# Editing a nanobody against an HPt domain protein

The target is an HPt domain-containing protein from Pseudomonadota, and the binder is a 121-residue nanobody, numbered sequentially rather than by an antibody scheme.

Target sequence: MDEILVDWDEFRATRTQLGAAFVRILGYFREDGTKSVAAIEEAMRARDPRGLVMPAHTLKSEARQFGGEKLGALAEDIEMFARHCVESQTSPDEYLPRVVALRPLFEQTLAALEREANPLVQRRPATFGRAVGY

Starting nanobody: QVQLQESGGGLVQPGGSLRLSCAASGRISGIDVMSWFRQAPGKEREFVATALSIGGVTFYADSVQGRFTVSRDNAKNTVYLQMNSLKPEDTAVYYCAIDDLSSRRKLYRYWGQGTQVTVSS

Predicted structure:
């Protein structure tokens, strides 16, 4: 509720910055984000807070590069919680529901980014209802 | 603001069944997690079961696996807990909670007031 799914101003800034490479780098995010989510899920199954840290950190940074604010915020929360568990030698169990929610949020975020990036994908009719400038 | 109200608690014999409901009112957008917790007298609150708003994803505490089933009706913003093969150790106040994934310091921002379940012969 506090975080938007995507900051489209940030998305457009990144698209301008990356130019011709933008679509390729977004494709790397699909691949890397999929791996990061899987690694987080596996570390949680193993009750391994140390194993949560790097994939959560990576996902946080990559999501925010494209304006994926809600995903980035959740990944950051998981990273910081995992670091606390490592320092305190405590179980990560209480974050299991958030880890389980991570994959649907990643898929929702990625679908939104790819829809906006891919000119061959038919846009929603709501774009003419949003035909005001940003 | 989300408000949660549990119902369906009561007194039941060991081996019996009970169905709890938790209705959420107020605005929740996007993905959320609705969960059941319970607290027995003199004990800390413990996790029971969870259901995500999408994907049909559910999971359970080991102590209730196979006996309890959580489900949700997203159109009504309501989560249910079907409790079968009830045991005296299931006696507790059952709480519904929802996590909208927004609080960095608190997992479950919204809590119901609880419903009492008593399993006694």

All structures here are predicted, and every effect comes from comparing modelled interfaces rather than from measurement.

The starting nanobody lies against a largely helical surface. Its CDR1 residue Ile31 touches the target's Pro104, Leu105 and Gln108, while Leu52, Ile54 and Phe59 of CDR2 cover a nonpolar strip formed by the target's Leu96, Pro97, Val100, Ala101 and Pro104.

CDR3 gathers around the target's Arg98, which forms a salt bridge with binder Asp99, hydrogen-bonds to the backbone of Ser103 and packs against Leu107. The loop's Leu101 and Tyr108 add packing, and its Arg104 and Arg109 pair with the target's Glu76 and Asp2, respectively.

Each round edits the best design so far and is compared with it.

## Round 1: L101F

L101F, in CDR3, is expected to reduce affinity. Leu101 rests on the target's Ala101, but with phenylalanine the model cannot place the binder reliably. The rigid ring may be too bulky here, and leucine stays.

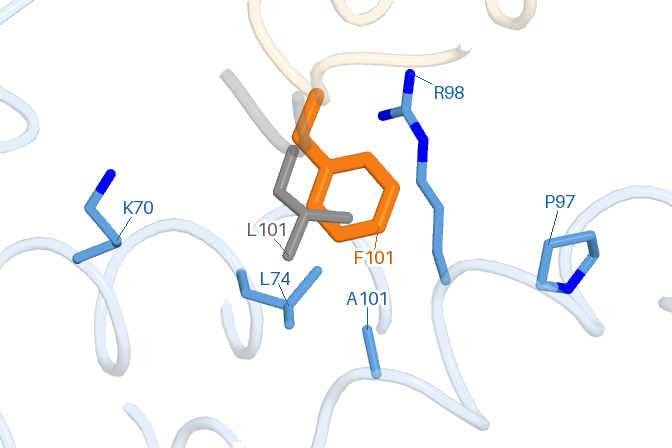
L101F near target Lys70, Leu74, Arg98 and Ala101, with the old side chain gray, the new one orange and target residues blue. In every panel, a dashed line is a polar contact in that particular model; a bond that most other predictions lack is treated as absent in the text.

## Round 2: R104S

R104S, also in CDR3, leaves expected affinity about the same. Arg104 pairs with the target's Glu76 but lies near the like-charged Arg64, whereas serine only grazes the target's Asp77 and Arg98. The binder also gains a backbone hydrogen bond from Asp100 to target Lys70, and its bond to Arg98 moves from Ser103 to Ser102. Losing an attraction and a repulsion together may cancel out. The edit is not kept.

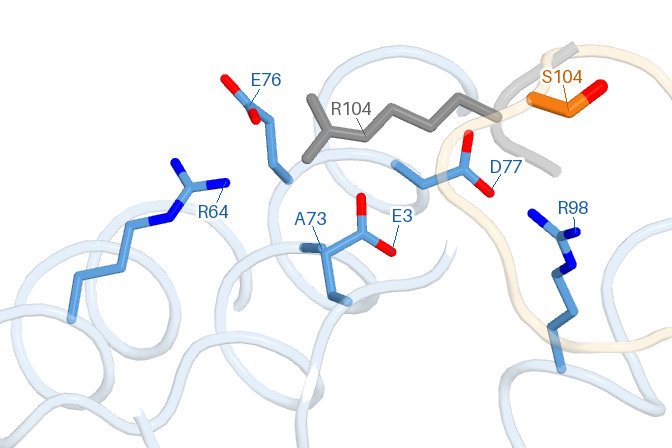
R104S with target Arg64, Glu76, Asp77 and Arg98.

## Round 3: D99Q

A large reduction in affinity is expected from D99Q. Glutamine can form hydrogen bonds, but it lacks the charge with which this CDR3 aspartate pairs with the target's Arg98, and no dependable binding arrangement emerges. The salt bridge probably anchors the loop, so Asp99 remains.

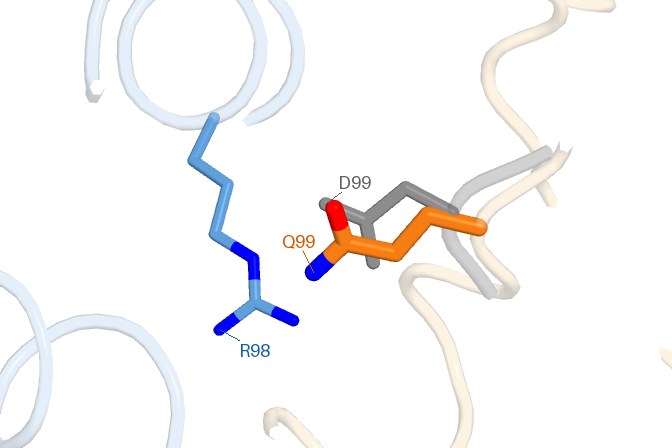
D99Q, laid onto the earlier design's pose, beside target Arg98.

## Round 4: K106F

K106F is expected to reduce affinity sharply. Lys106 in CDR3 only brushes the target's Arg98, yet the variant's position on the target becomes uncertain. So faint a contact does not explain the loss, though an aromatic ring might disturb the loop's shape. Lysine is retained.

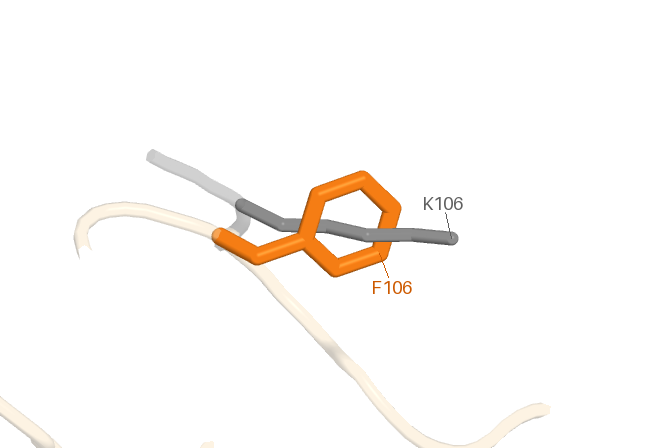
K106F, with no target residue close enough to be drawn.

## Round 5: F59L

F59L, in CDR2, is expected to enhance affinity. Leucine covers the same target residues as phenylalanine: Leu96, Pro97 and Val100. In addition, binder Val57 now reaches Val100, and the backbone of binder Asp100 bonds to target Lys70. A smaller side chain that is still hydrophobic may let the loop settle more closely. This becomes the best design so far.

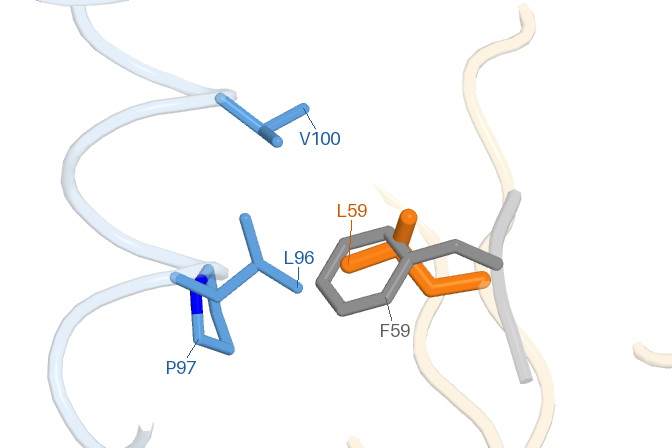
F59L against target Leu96, Pro97 and Val100.

## Round 6: R104Y

With R104Y, expected affinity hardly changes. Tyrosine gives up arginine's charged interactions and lies on the target's Met80 and Phe81, while binder Arg105 gains contacts with Phe81 and His84. However, binder Ile31 leaves Pro104 and Gln108, and Leu59 leaves Pro97. Gains on one side seem to be offset on the other, and the edit is set aside.

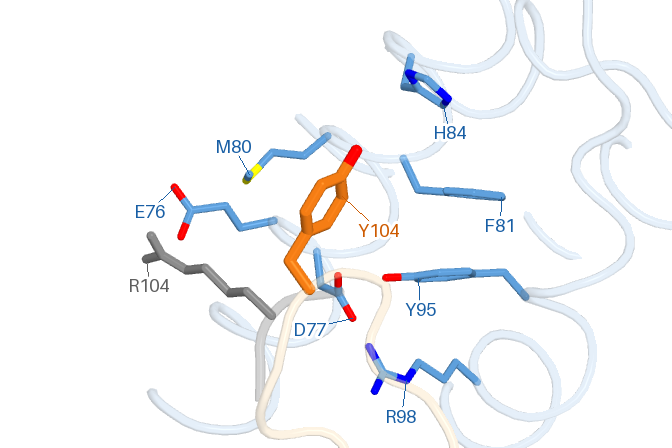
R104Y with target Glu76, Asp77, Met80, Phe81 and His84.

## Round 7: L101F

Tried on the design carrying F59L, L101F is again expected to reduce affinity. Phenylalanine keeps leucine's contacts with the target's Arg98 and Ala101, adds Leu74, and meets Met1 through packing and a backbone hydrogen bond. But the binder shifts. Although its Val33 and Arg104 gain packing, Ile31 loses the target's Pro104 and Gln108, and Leu59 loses Pro97. The ring appears to win contacts at the expense of the wider fit, so leucine stays.

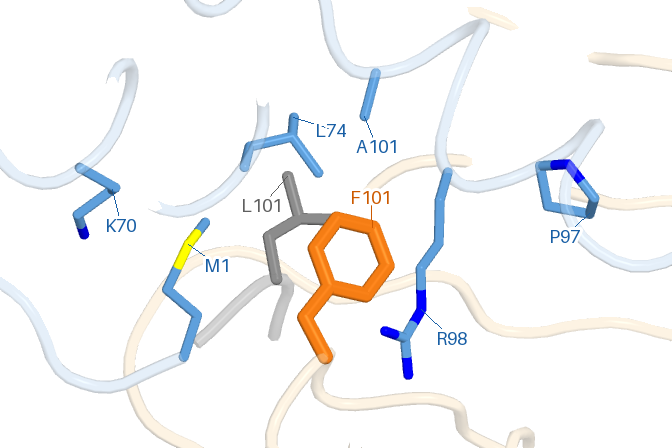
L101F among target Met1, Leu74, Arg98 and Ala101.

## Round 8: L101I

L101I is expected to reduce affinity greatly. Leucine's packing on the target's Arg98 and Ala101 gives way to a complex the model cannot resolve with confidence. Isoleucine is the same size but branches closer to the backbone, which suggests that shape matters as well as hydrophobicity. The edit is dropped.

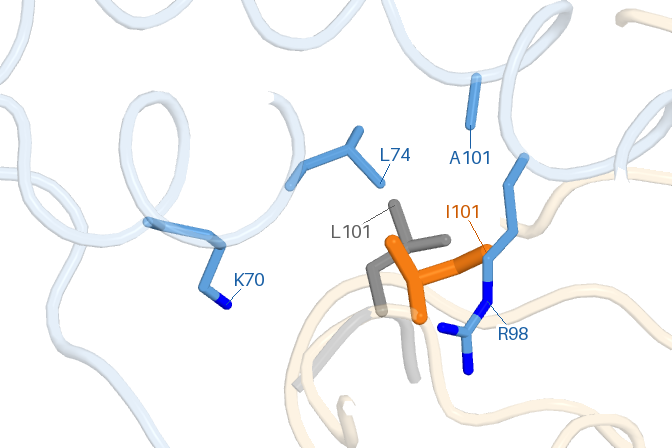
L101I near target Lys70, Leu74, Arg98 and Ala101.

## Round 9: L101S

Expected affinity falls steeply with L101S. Serine is small and polar, a poor substitute for leucine against the target's Ala101 and the hydrocarbon stem of Arg98, and the binder finds no reliable placement. Leucine is kept, having outperformed a larger, a smaller and an equally sized alternative.

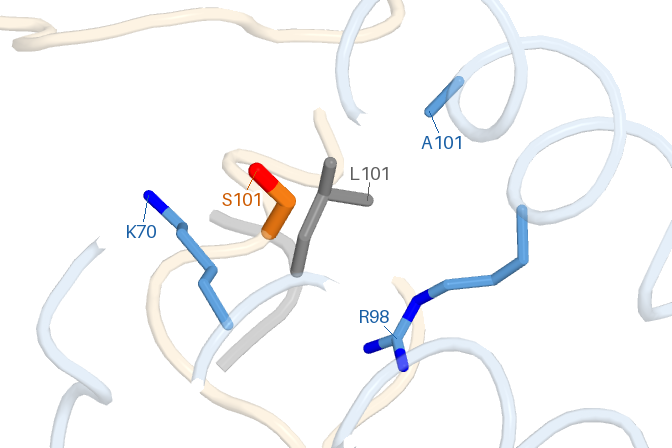
L101S near target Lys70, Arg98 and Ala101.

## Round 10: L52T

An enhancement in affinity is expected from L52T in CDR2. Threonine keeps leucine's contacts with the target's Val100 and Ala101 but no longer reaches Pro104. Binder Val33 now meets Pro97 and Ile54 meets Gln108, while Ile31 releases Pro104 and Gln108, and Ser102 loses a hydrogen bond to target Asp2. The shorter side chain may give its neighbours room to pack. L52T joins F59L in the best design so far.

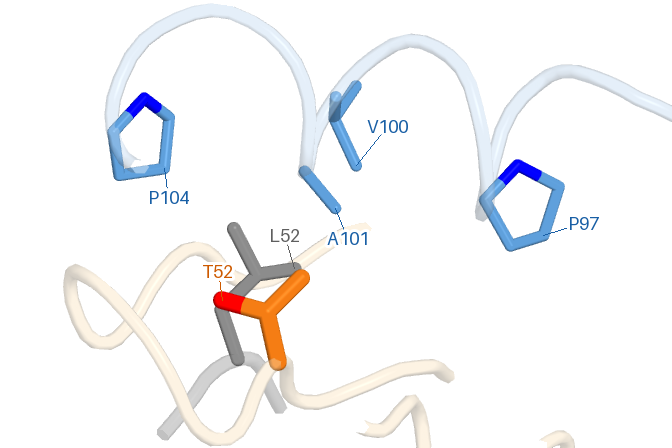
L52T facing target Pro97, Val100, Ala101 and Pro104.

## Round 11: R104Y

On the design carrying L52T/F59L, R104Y is expected to enhance affinity. Here Arg104 has no stable partner, whereas tyrosine packs against the target's Asp77, Met80 and Phe81 and makes a backbone hydrogen bond with Tyr95. A broad ring suits the methionine and phenylalanine surface.

Unlike in round 6, there is no salt bridge to give up and no contact is lost elsewhere. The two backgrounds differ only by L52T, so an edit in one loop can change the value of an edit in another. R104Y is carried forward.

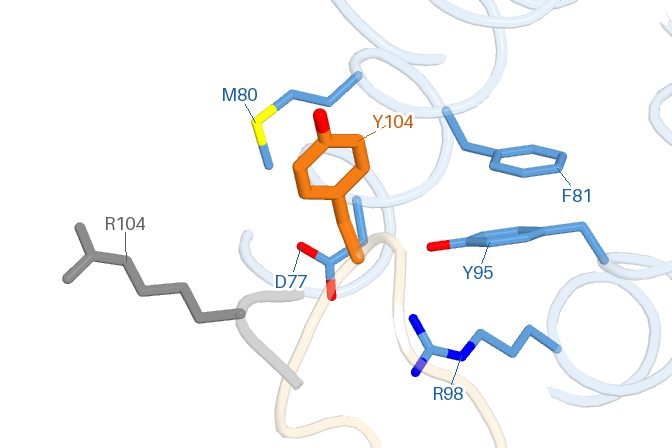
R104Y with target Asp77, Met80, Phe81 and Tyr95, the old binder laid onto the new pose.

## Round 12: L59G

L59G is expected to bring a major reduction in affinity. Glycine has no side chain to cover the target's Leu96, Pro97 and Val100, and the binder moves, with only a contact from its Thr52 to Val100 in return. Position 59 seems to need moderate hydrophobic bulk: trimming phenylalanine to leucine helps, but going further to glycine leaves the patch bare. Leu59 stays.

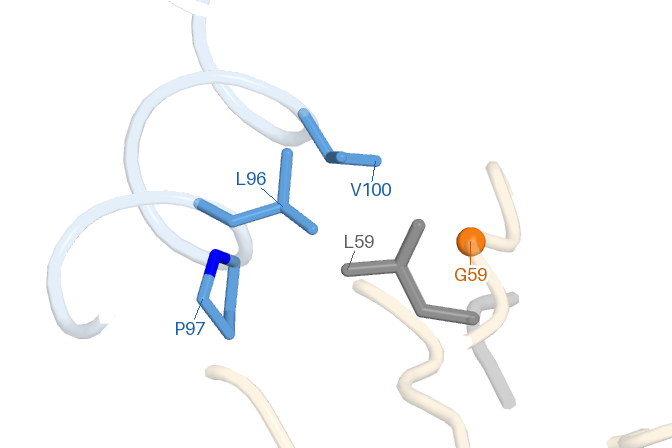
L59G opposite target Leu96, Pro97 and Val100.

## Round 13: G30A

G30A, in CDR1, makes little difference to expected affinity. The added methyl group turns a glancing contact with the target's Ile4 into packing, but apparently adds too little to matter. The edit is not adopted.

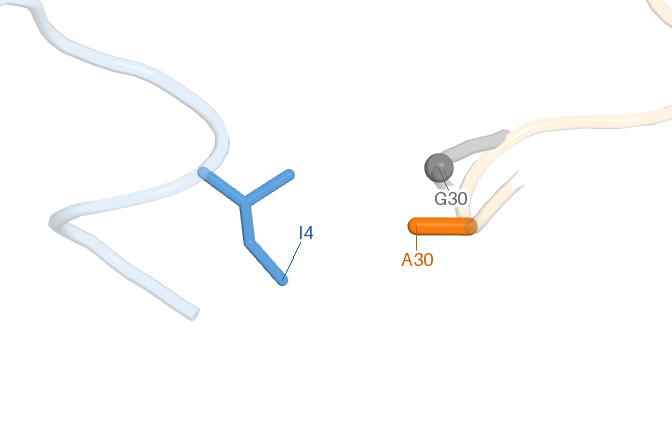
G30A beside target Ile4.

## Round 14: R105K

Affinity is expected to hold roughly steady with R105K in CDR3. Both side chains are long and positively charged, and both lie against the target's His84, so either seems to serve. Arginine remains.

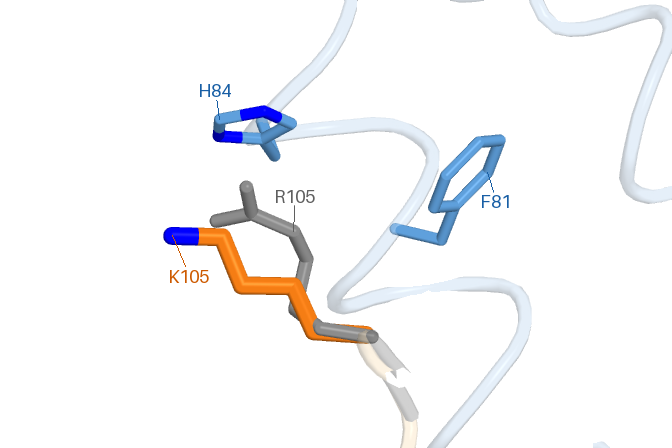
R105K near target Phe81 and His84.

## Round 15: S103R

S103R is expected to reduce affinity. This CDR3 position keeps its backbone hydrogen bond to the target's Arg98, and binder Arg105 even gains packing on Phe81 and a hydrogen bond to His84. These contacts do not account for the decline, although a new positive charge near Arg98 may be unfavorable. Serine is retained.

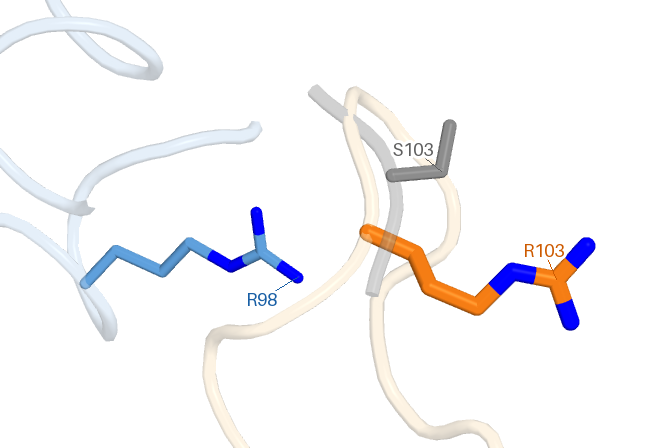
S103R beside target Arg98.

## Round 16: I54V

For I54V in CDR2, the expected reduction in affinity is large. Ile54 spans the target's Pro104, Leu105 and Gln108, while valine, one carbon shorter, reaches only Pro104. That extra reach probably secures this end of the interface, and isoleucine stays.

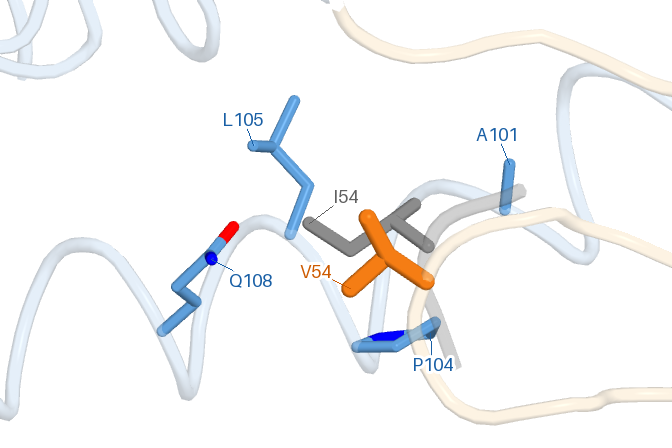
I54V against target Pro104, Leu105 and Gln108.

## Round 17: D99Y

D99Y is expected to reduce affinity severely. Tyrosine cannot form aspartate's salt bridge with the target's Arg98, and the model again fails to settle on a complex. Two quite different neutral replacements now point to the value of the negative charge. The edit is discarded.

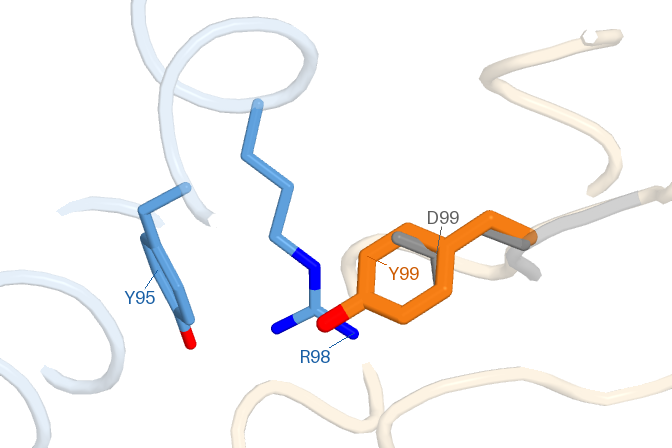
D99Y, laid onto the earlier design's pose, near target Tyr95 and Arg98.

## The final design

The best design overall carries L52T/F59L/R104Y. It has a confidently predicted interface and is expected to have much higher affinity than the starting nanobody.

Final nanobody: QVQLQESGGGLVQPGGSLRLSCAASGRISGIDVMSWFRQAPGKEREFVATATSIGGVTLYADSVQGRFTVSRDNAKNTVYLQMNSLKPEDTAVYYCAIDDLSSYRKLYRYWGQGTQVTVSS

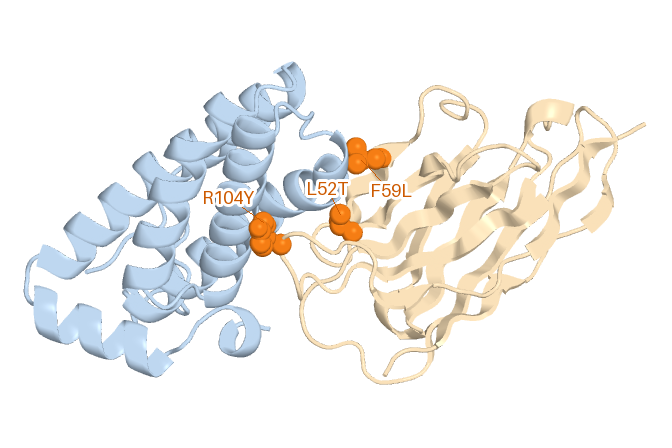
The final complex, with the target pale blue, the binder pale orange and the side chains that differ from the start as orange spheres.

## What this target wants from a binder

Around the target's Arg98, the predictions favor a negatively charged aspartate at binder position 99 and leucine at 101, supported by the backbone of Ser103 and packing from Leu107.

Along the target's helical strip from Leu96 to Gln108, they favor carefully sized side chains in CDR2: compact threonine at 52, isoleucine at 54 for its reach, and leucine at 59. On the target's Met80 and Phe81, they favor tyrosine at binder position 104, with the benefit appearing once Thr52 is present. Binder position 105 accepts arginine or lysine, and position 30 glycine or alanine.

The predictions argue against neutralizing Asp99, replacing Leu101, shortening Ile54, stripping position 59 to glycine, or placing arginine at 103 or phenylalanine at 106. Overall, they favor edits that fit their own patch without pulling the other loops away from theirs.